# Fitting a helical minibinder to a GreA/GreB C-terminal domain

How does a small helical protein cover a patch of aromatic and aliphatic side chains while accommodating the charged and polar groups around it? That is the problem posed by this site on a Sphingobacteriaceae protein containing a transcription elongation factor GreA/GreB C-terminal domain. All structures here are computed models, and all outcomes are predictions drawn from them, not measurements.

Target: MKKEPLMISRKNLDLLKTHLKSSTNLSAFNKQKLKDELKNAVVLKQEELPDDVISLHSEIRFKDMETGQEFNYQLVNPNQANMREGKLSIYVPIGIALFGYRTGAEIQWEMPNGLRTFKVLEVRNPAAINIAAAATTQNQHAISTNIG

Starting binder, 80 residues: NKITEEDKEDLEEISDKAIKVLKKLKKKGNKKFYDYLRELLIDVIESFEKGDKESFDYYMESLSFYADYLAGVLRKIASQ

Backbone model:
């Protein structure tokens, strides 16, 4: 059994628990995995969460370790979902599977073609991304204008 | 909370993609994968017809993700 506890805010823990109780679309394996992870989760205040913990609004790149297929999504509330923009609801099964994990984590999840391992390659959270992007964009914009 | 015209356009686009994947799954005899994706497509259509926005969004996103996922699996098999 995987021993890596999830780090999660109280709000997000309650959200996932409520969804798990009402969900009918999870396999027995996936449902039990989530139950065990939520039981053992470490509840932290939002400011105590590491910067690369997957949460609402995270931008995530992850990989199916068997096929090498990579996916890029932003986790959003259901009312913000937009498949054309890669915005995935936190309530769809793969979104739930990734919630609370960090960059480098390997997550087992039962897919239609069997049990798969997904690896989290990159997590970008909006607050950290916005601050860094603003600083980087300002510098890169000035450099490009001078060279161009 | 209401199904929109954009949702209808998305349904048409994703359904076309899913049907292409379903045809390949049926041809290769992947019954379990075929049945799974087909049931998602049915769930999307039923929620659309009922005007159930919450279920529609849930099933549409699941259908979109799994259709792309299975298409990728089929491409990897074909390249072996």
């Amino acid at each position: 059994m995987k021993k890596e506890p999830l780090m999660i805010s109280r709000k997000n823990l309650d959200l996932l628990k409520t969804h798990l109780k009402s969900s009918t679309n999870l396999s027995a394996f996936n449902k039990q995995k989530l139950k065990d992870e939520l039981k053992n989760a470490v509840v932290l205040k939002q400011e105590e969460l590491p910067d690369d913990v997957i949460s609402l609004h995270s931008e995530i790149r992850f990989k199916d370790m068997e096929t090498g297929q990579e996916f890029n999504y932003q986790l959003v509330n259901p009312n913000q979902a937009n498949m054309r923009e890669g915005k995935l609801s936190i309530y769809v099964p793969i979104g739930i599977a990734l919630f609370g994990y960090r960059t480098g984590a390997e997550i087992q999840w039962e897919m239609p073609n069997g049990l798969r391992t997904f690896k989290v390659l990159e997590v970008r959270n909006p607050a950290a991304i916005n601050i860094a992007a603003a600083a980087t964009t300002q510098n890169q914009h000035a450099i490009s204008t001078n060279i161009g | 909370n209401k199904i929109t015209e954009e949702d209808k356009e998305d349904l048409e686009e994703i359904s076309d993609k899913a049907i292409k994947v379903l045809k390949k799954l049926k041809k290769k005899g992947n019954k379990k994968f075929y049945d799974y994706l087909r049931e998602l497509l049915i769930d999307v259509i039923e929620s659309f017809e009922k005007g159930d926005k919450e279920s529609f969004d849930y099933y549409m996103e699941s259908l979109s993700f799994y259709a792309d996922y299975l298409a990728g699996v089929l491409r990897k098999i074909a390249s072996q």

The binder's third helix lies across target Phe71, Tyr73, Met83, Val92, Ile94 and Met111. Its second helix meets the target loop at Pro112, and its first forms salt bridges with target Arg84. Mutations always refer to the binder, and each mutant is built on, and compared with, the best design so far.

## 1. K32I/F65R

Lys32 on helix 2 grazes target Pro112, while Phe65 on helix 3 sits among target Phe71, Tyr73, Ile94 and Met111. The pair of mutations is predicted to destabilize the complex. No reliable binding pose emerges. A charge in such hydrophobic surroundings is a plausible cause, though the two mutations cannot be separated.

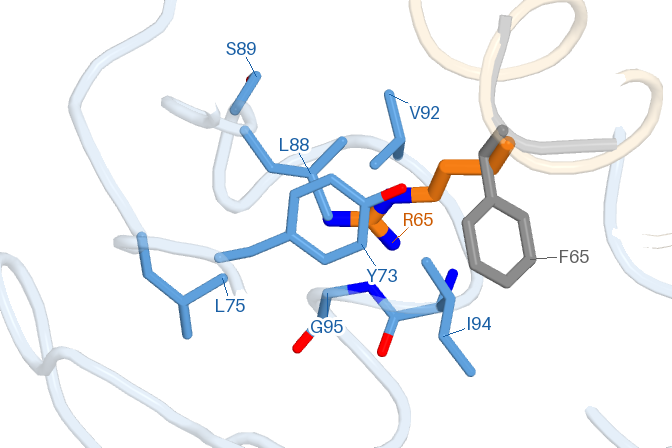
F65R, laid onto the earlier design's pose near target Tyr73 and Ile94, with the old side chain gray, the new one orange and target residues blue. Only one of the repeated predictions is pictured each time, with dashes for its possible hydrogen bonds; only those that persist from model to model count as bonds in the text.

## 2. Y36L/Y66V

Tyr36 on helix 2 rests on target Pro112, and Tyr66 on helix 3 on target Met111. This mutant comes out behind in the prediction. Its placement is uncertain, so contacts offer no explanation, but removing both rings may leave that loop poorly supported.

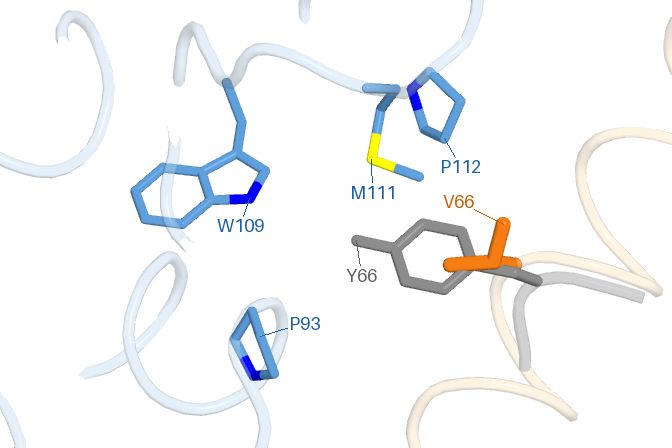
Y66V beside target Met111 and Pro112.

## 3. E9K/Y66T

Glu9 on helix 1 only brushes target Arg84, and Tyr66 leans on target Met111. The predicted effect is neutral, and the starting design stays. Neither new residue keeps a steady contact, suggesting that the ring at position 66 is dispensable in this setting.

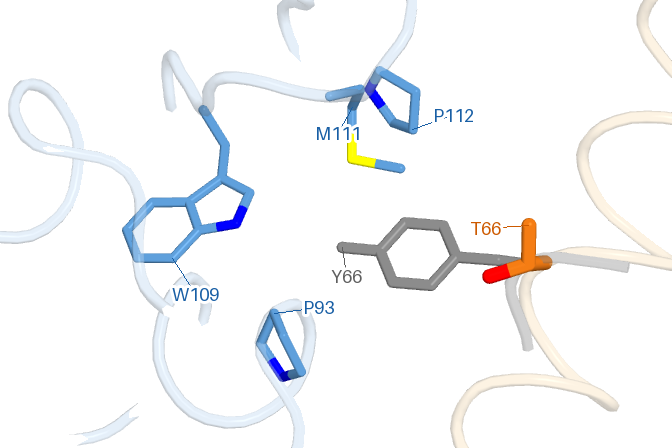
Y66T near target Pro93, Met111 and Pro112.

## 4. E61Q/S62I

On helix 3, Glu61 lies against target Ala81, Ser89 and Val92 and hydrogen-bonds to the Ser89 backbone. Ser62 scarcely reaches target Val92 and Pro93. The mutant is expected to be a much stronger binder and becomes the best design so far.

Gln61 keeps the hydrogen bond and adds contact with target Met83, while Ile62 settles onto target Val92 and Pro93. Binder Asp10 and Tyr58 give up some packing. Removing a partly buried charge and covering a nonpolar patch could both help, in unknown proportions.

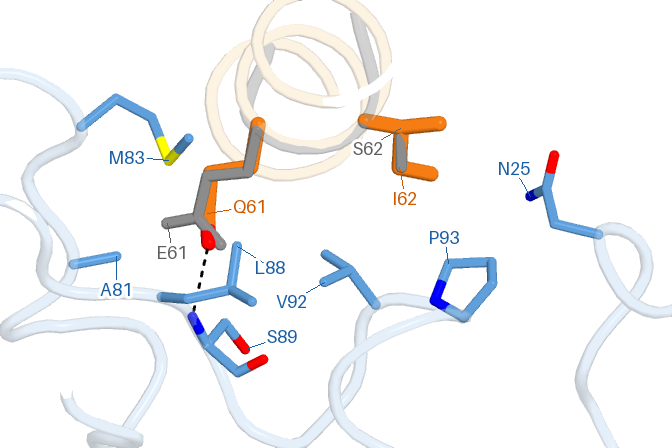
E61Q/S62I with target Met83, Ser89, Val92 and Pro93.

## 5. I62F/Y66G

Ile62 covers target Val92 and Pro93, and Tyr66 now touches target Met111 and Pro112. The result is far inferior by the score. The new phenylalanine keeps the same partners, but Gly66 has none, and binder Gln61 and Phe65 lose target Met83 and Met111, respectively. The bulky ring may shift the helix, and glycine may loosen it.

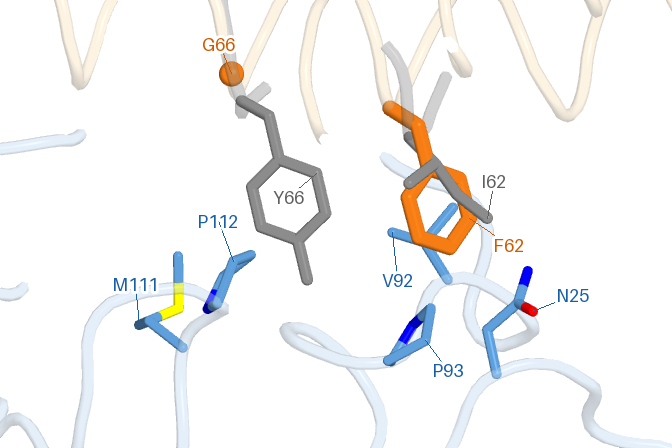
I62F/Y66G facing target Val92, Pro93, Met111 and Pro112.

## 6. E9M/Q61R

Glu9 has no lasting contact, whereas Gln61 fits among target Ala81, Met83 and Val92 and bonds to the Ser89 backbone. The predicted effect is strongly negative. With no trustworthy pose, the reason is conjecture: arginine may be too long and too highly charged for this niche.

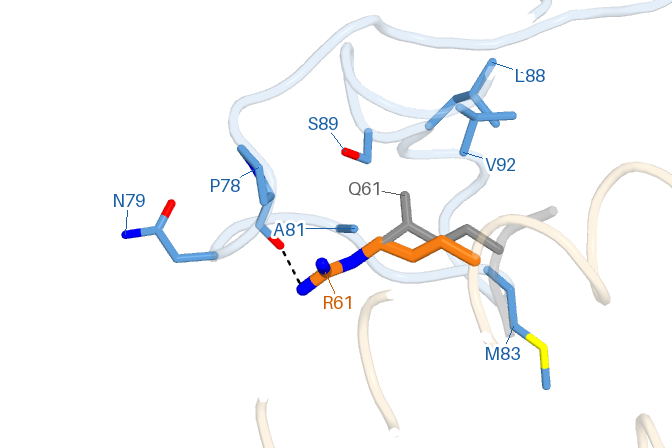
Q61R among target Ala81, Met83, Ser89 and Val92.

## 7. Y36V/Y58S

Tyr36 touches target Pro112. Tyr58 on helix 3 lies against target Asn25 and Val92, hydrogen-bonding to the former. A weaker binder is expected. Val36 loses steady contact and Ser58 merely skims target Pro78. New hydrogen bonds to the target backbone at Lys87 and Glu66 apparently fail to make up for the two rings.

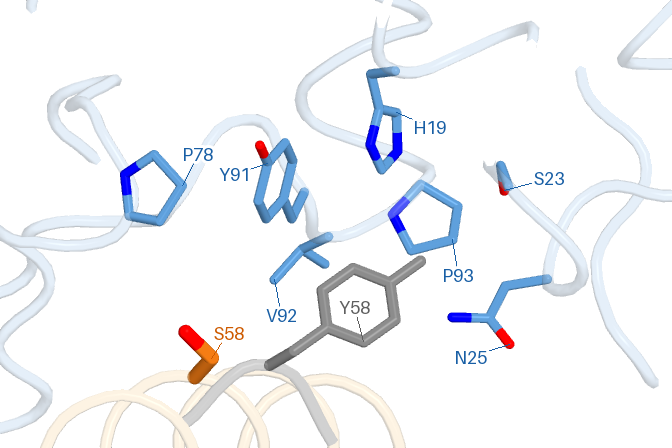
Y58S near target Asn25, Pro78 and Val92.

## 8. F65V

Phe65 nestles among target Phe71, Tyr73, Ile94 and Met111. Valine is predicted to destabilize the complex. It still reaches Tyr73 and Ile94 but loses the other two. This single mutation suggests that the pocket needs a side chain large enough to span it.

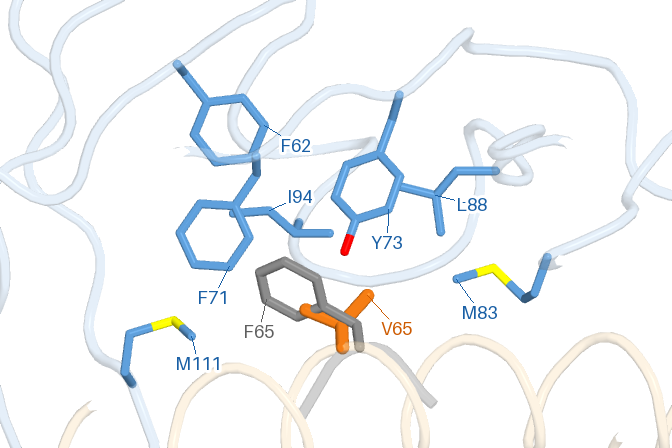
F65V amid target Phe71, Tyr73, Ile94 and Met111.

## 9. D68K/K76Y

Farther along helix 3, the backbone of Asp68 hydrogen-bonds to target Gln69, and Lys76 touches target Thr67. The mutant comes out ahead in the prediction, and both mutations are carried forward.

Lys68 retains the bond and adds contact with target Phe71, while Tyr76 stays on target Thr67. Lysine's long hydrocarbon stem probably suits an aromatic neighbor better than a short carboxylate does, although either mutation could supply the gain.

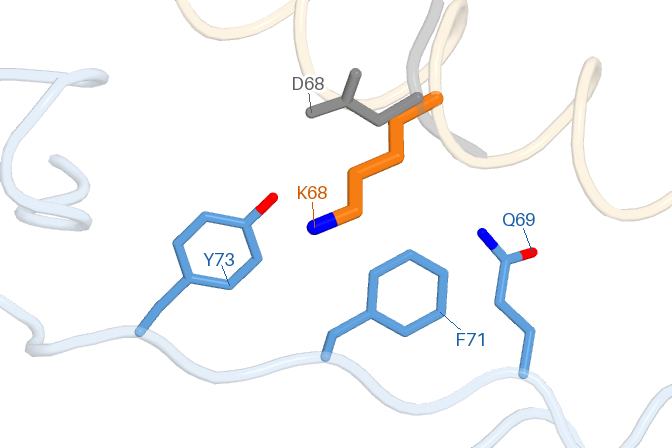
D68K alongside target Gln69, Phe71 and Tyr73.

## 10. Y66W

Tyr66 lies over target Met111 and Pro112. Tryptophan is inferior by the score. It touches the same residues, so the contacts do not explain the loss; perhaps the larger ring fits awkwardly.

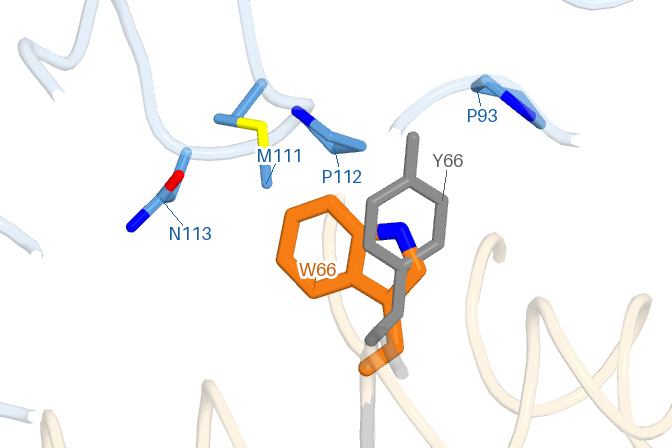
Y66W next to target Met111 and Pro112.

## 11. D10E/R75P

Asp10 on helix 1 forms a salt bridge with target Arg84, and Arg75 on helix 3 grazes target Gln69. This mutant falls far behind in the prediction. Neither replacement holds a contact, though binder Tyr36 gains a hydrogen bond to target Asn25. The lost salt bridge may matter, as may proline's tendency to break helices.

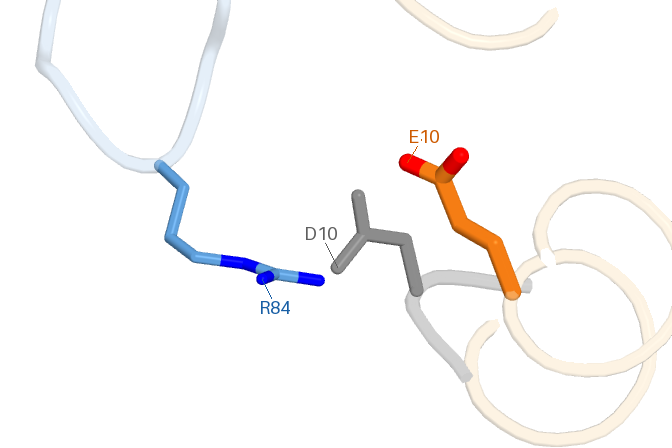
D10E opposite target Arg84.

## 12. Y36L/F65M

Tyr36 meets target Pro112, while Phe65 contacts the target's Phe62, Phe71, Tyr73, Ile94 and Met111. The mutant is expected to be a much weaker binder. Leu36 still touches Pro112, but Met65 misses target Phe62 and Met111, and binder Phe33 and Gln61 also shed contacts. A flexible chain probably fills the pocket less well than a ring, though Y36L may share the cost.

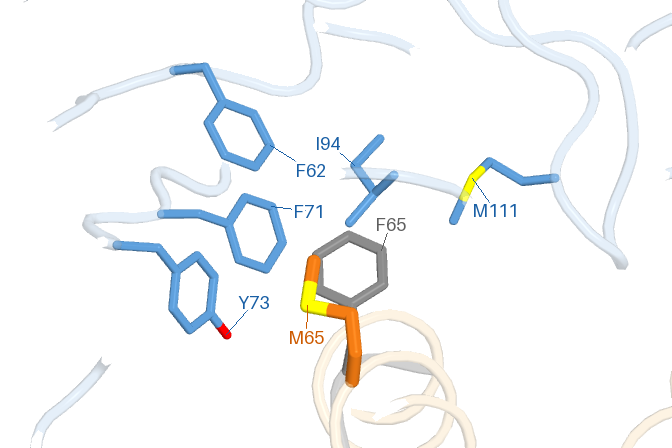
F65M with target Phe62, Phe71, Tyr73, Ile94 and Met111.

## 13. R75D

Arg75 makes only glancing contact with target Gln69. Reversing its charge leaves the prediction essentially unchanged, and arginine is retained. Asp75 has no steady partner, so charge seems to matter little at this peripheral position.

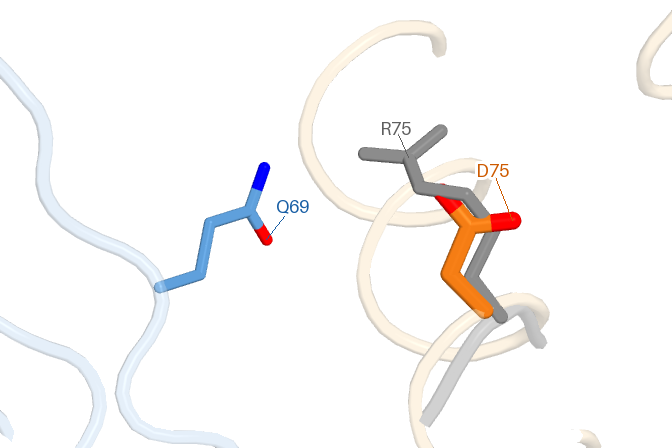
R75D near target Gln69.

## 14. Y36W/V73L

Tyr36 rests on target Pro112, and Val73 on helix 3 skims target Thr67, Gln69 and Asn113. The predicted effect is negative. Both larger residues keep the same contacts, which leaves the cause unclear.

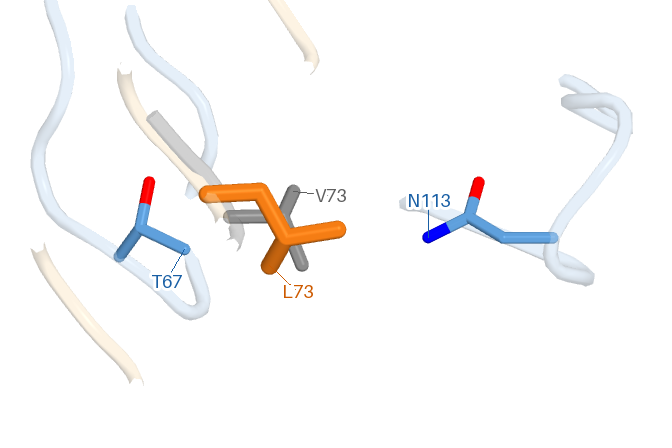
V73L near target Thr67 and Asn113.

## 15. I62V

In the best design so far, Ile62 touches target Asn25, Val92 and Pro93. Valine comes out level in the prediction, so isoleucine stays. Val62 keeps only target Val92, suggesting that a compact branched residue there is enough.

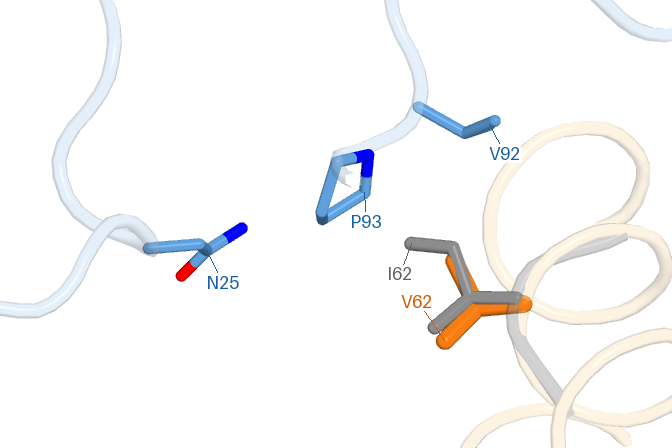
I62V beside target Asn25, Val92 and Pro93.

## 16. F33Y/Y58E

Phe33 on helix 2 lies against target Pro112 and Asn113, and Tyr58 against target Asn25 and Val92. Together the mutations are predicted to destabilize the complex. Tyr33 adds a hydrogen bond to target Asn113, but Glu58 hardly reaches the target, and binder Gln61, Phe65 and Tyr69 lose contacts. Poorer seating of helix 3 may outweigh the added bond.

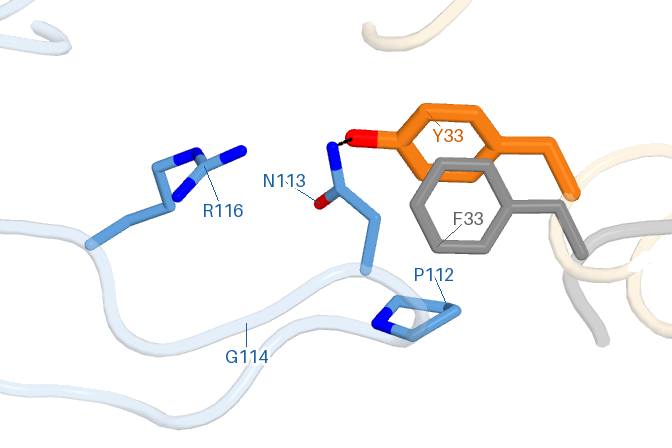
F33Y by target Pro112 and Asn113.

## 17. F33A

Phe33 presents its ring to target Pro112 and Asn113. The alanine mutant is superior by the score and becomes the best design so far. Ala33 keeps both contacts, and binder Lys32 gains a salt bridge with target Glu110. The smaller side chain probably lets helix 2 sit more comfortably against this loop.

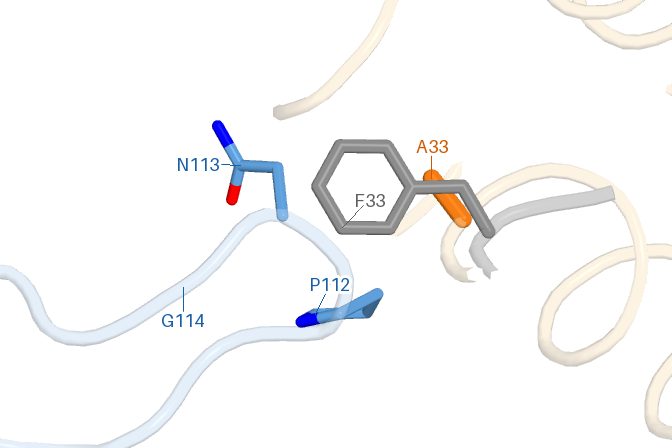
F33A facing target Pro112, Asn113 and Gly114.

## 18. K32W/I62M

Lys32 now pairs with target Glu110, and Ile62 covers target Val92 and Pro93. The mutant is expected to be a weaker binder. Trp32 trades the salt bridge for packing against target Glu110, Met111 and Pro112. Met62 keeps isoleucine's partners, while binder Tyr58 loses target Asn25. The missing charge pair or methionine's flexibility could be responsible.

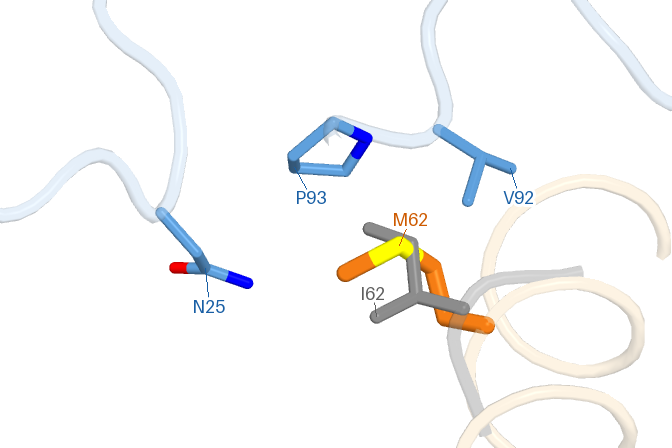
I62M with target Asn25, Val92 and Pro93.

## The resulting design

The best design overall is mutant 17, which carries F33A/E61Q/S62I/D68K/K76Y. It comes out far ahead of the start in the prediction, with a confidently modeled interface.

Final sequence: NKITEEDKEDLEEISDKAIKVLKKLKKKGNKKAYDYLRELLIDVIESFEKGDKESFDYYMQILSFYAKYLAGVLRYIASQ

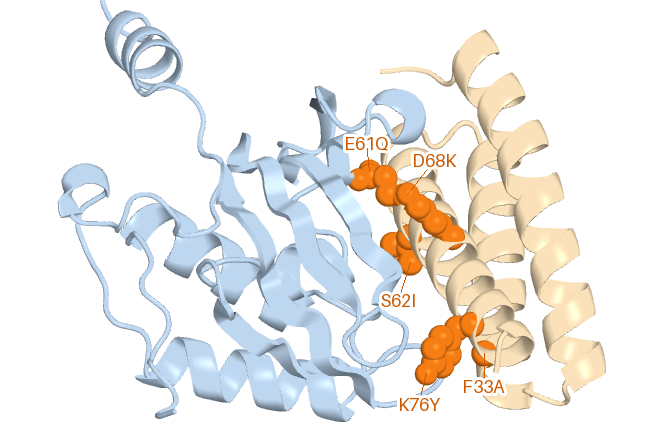
The whole final complex, with the target pale blue, the binder pale orange and side chains that differ from the start as orange spheres.

## What this target wants

The predictions favor an interface carried by helix 3. Phenylalanine at binder position 65 spans the hydrophobic pocket. Neutral glutamine at 61 bonds to the target's Ser89 backbone, beside a compact branched residue at 62 covering target Val92. Tyr58 and Tyr69 flank this core, and Lys68 with Tyr76 is favored as a pair.

On the other helices, the models favor a small residue at 33, lysine at 32 facing target Glu110, and keeping Tyr36 and the acidic residues facing target Arg84, although only position 33 is tested alone.

They disfavor shrinking Phe65 and enlarging Tyr66 to tryptophan. On the less direct evidence of paired mutations, they also argue against arginine at 61 or 65, phenylalanine or methionine at 62, losing the ring at 58, and glycine or proline within helix 3.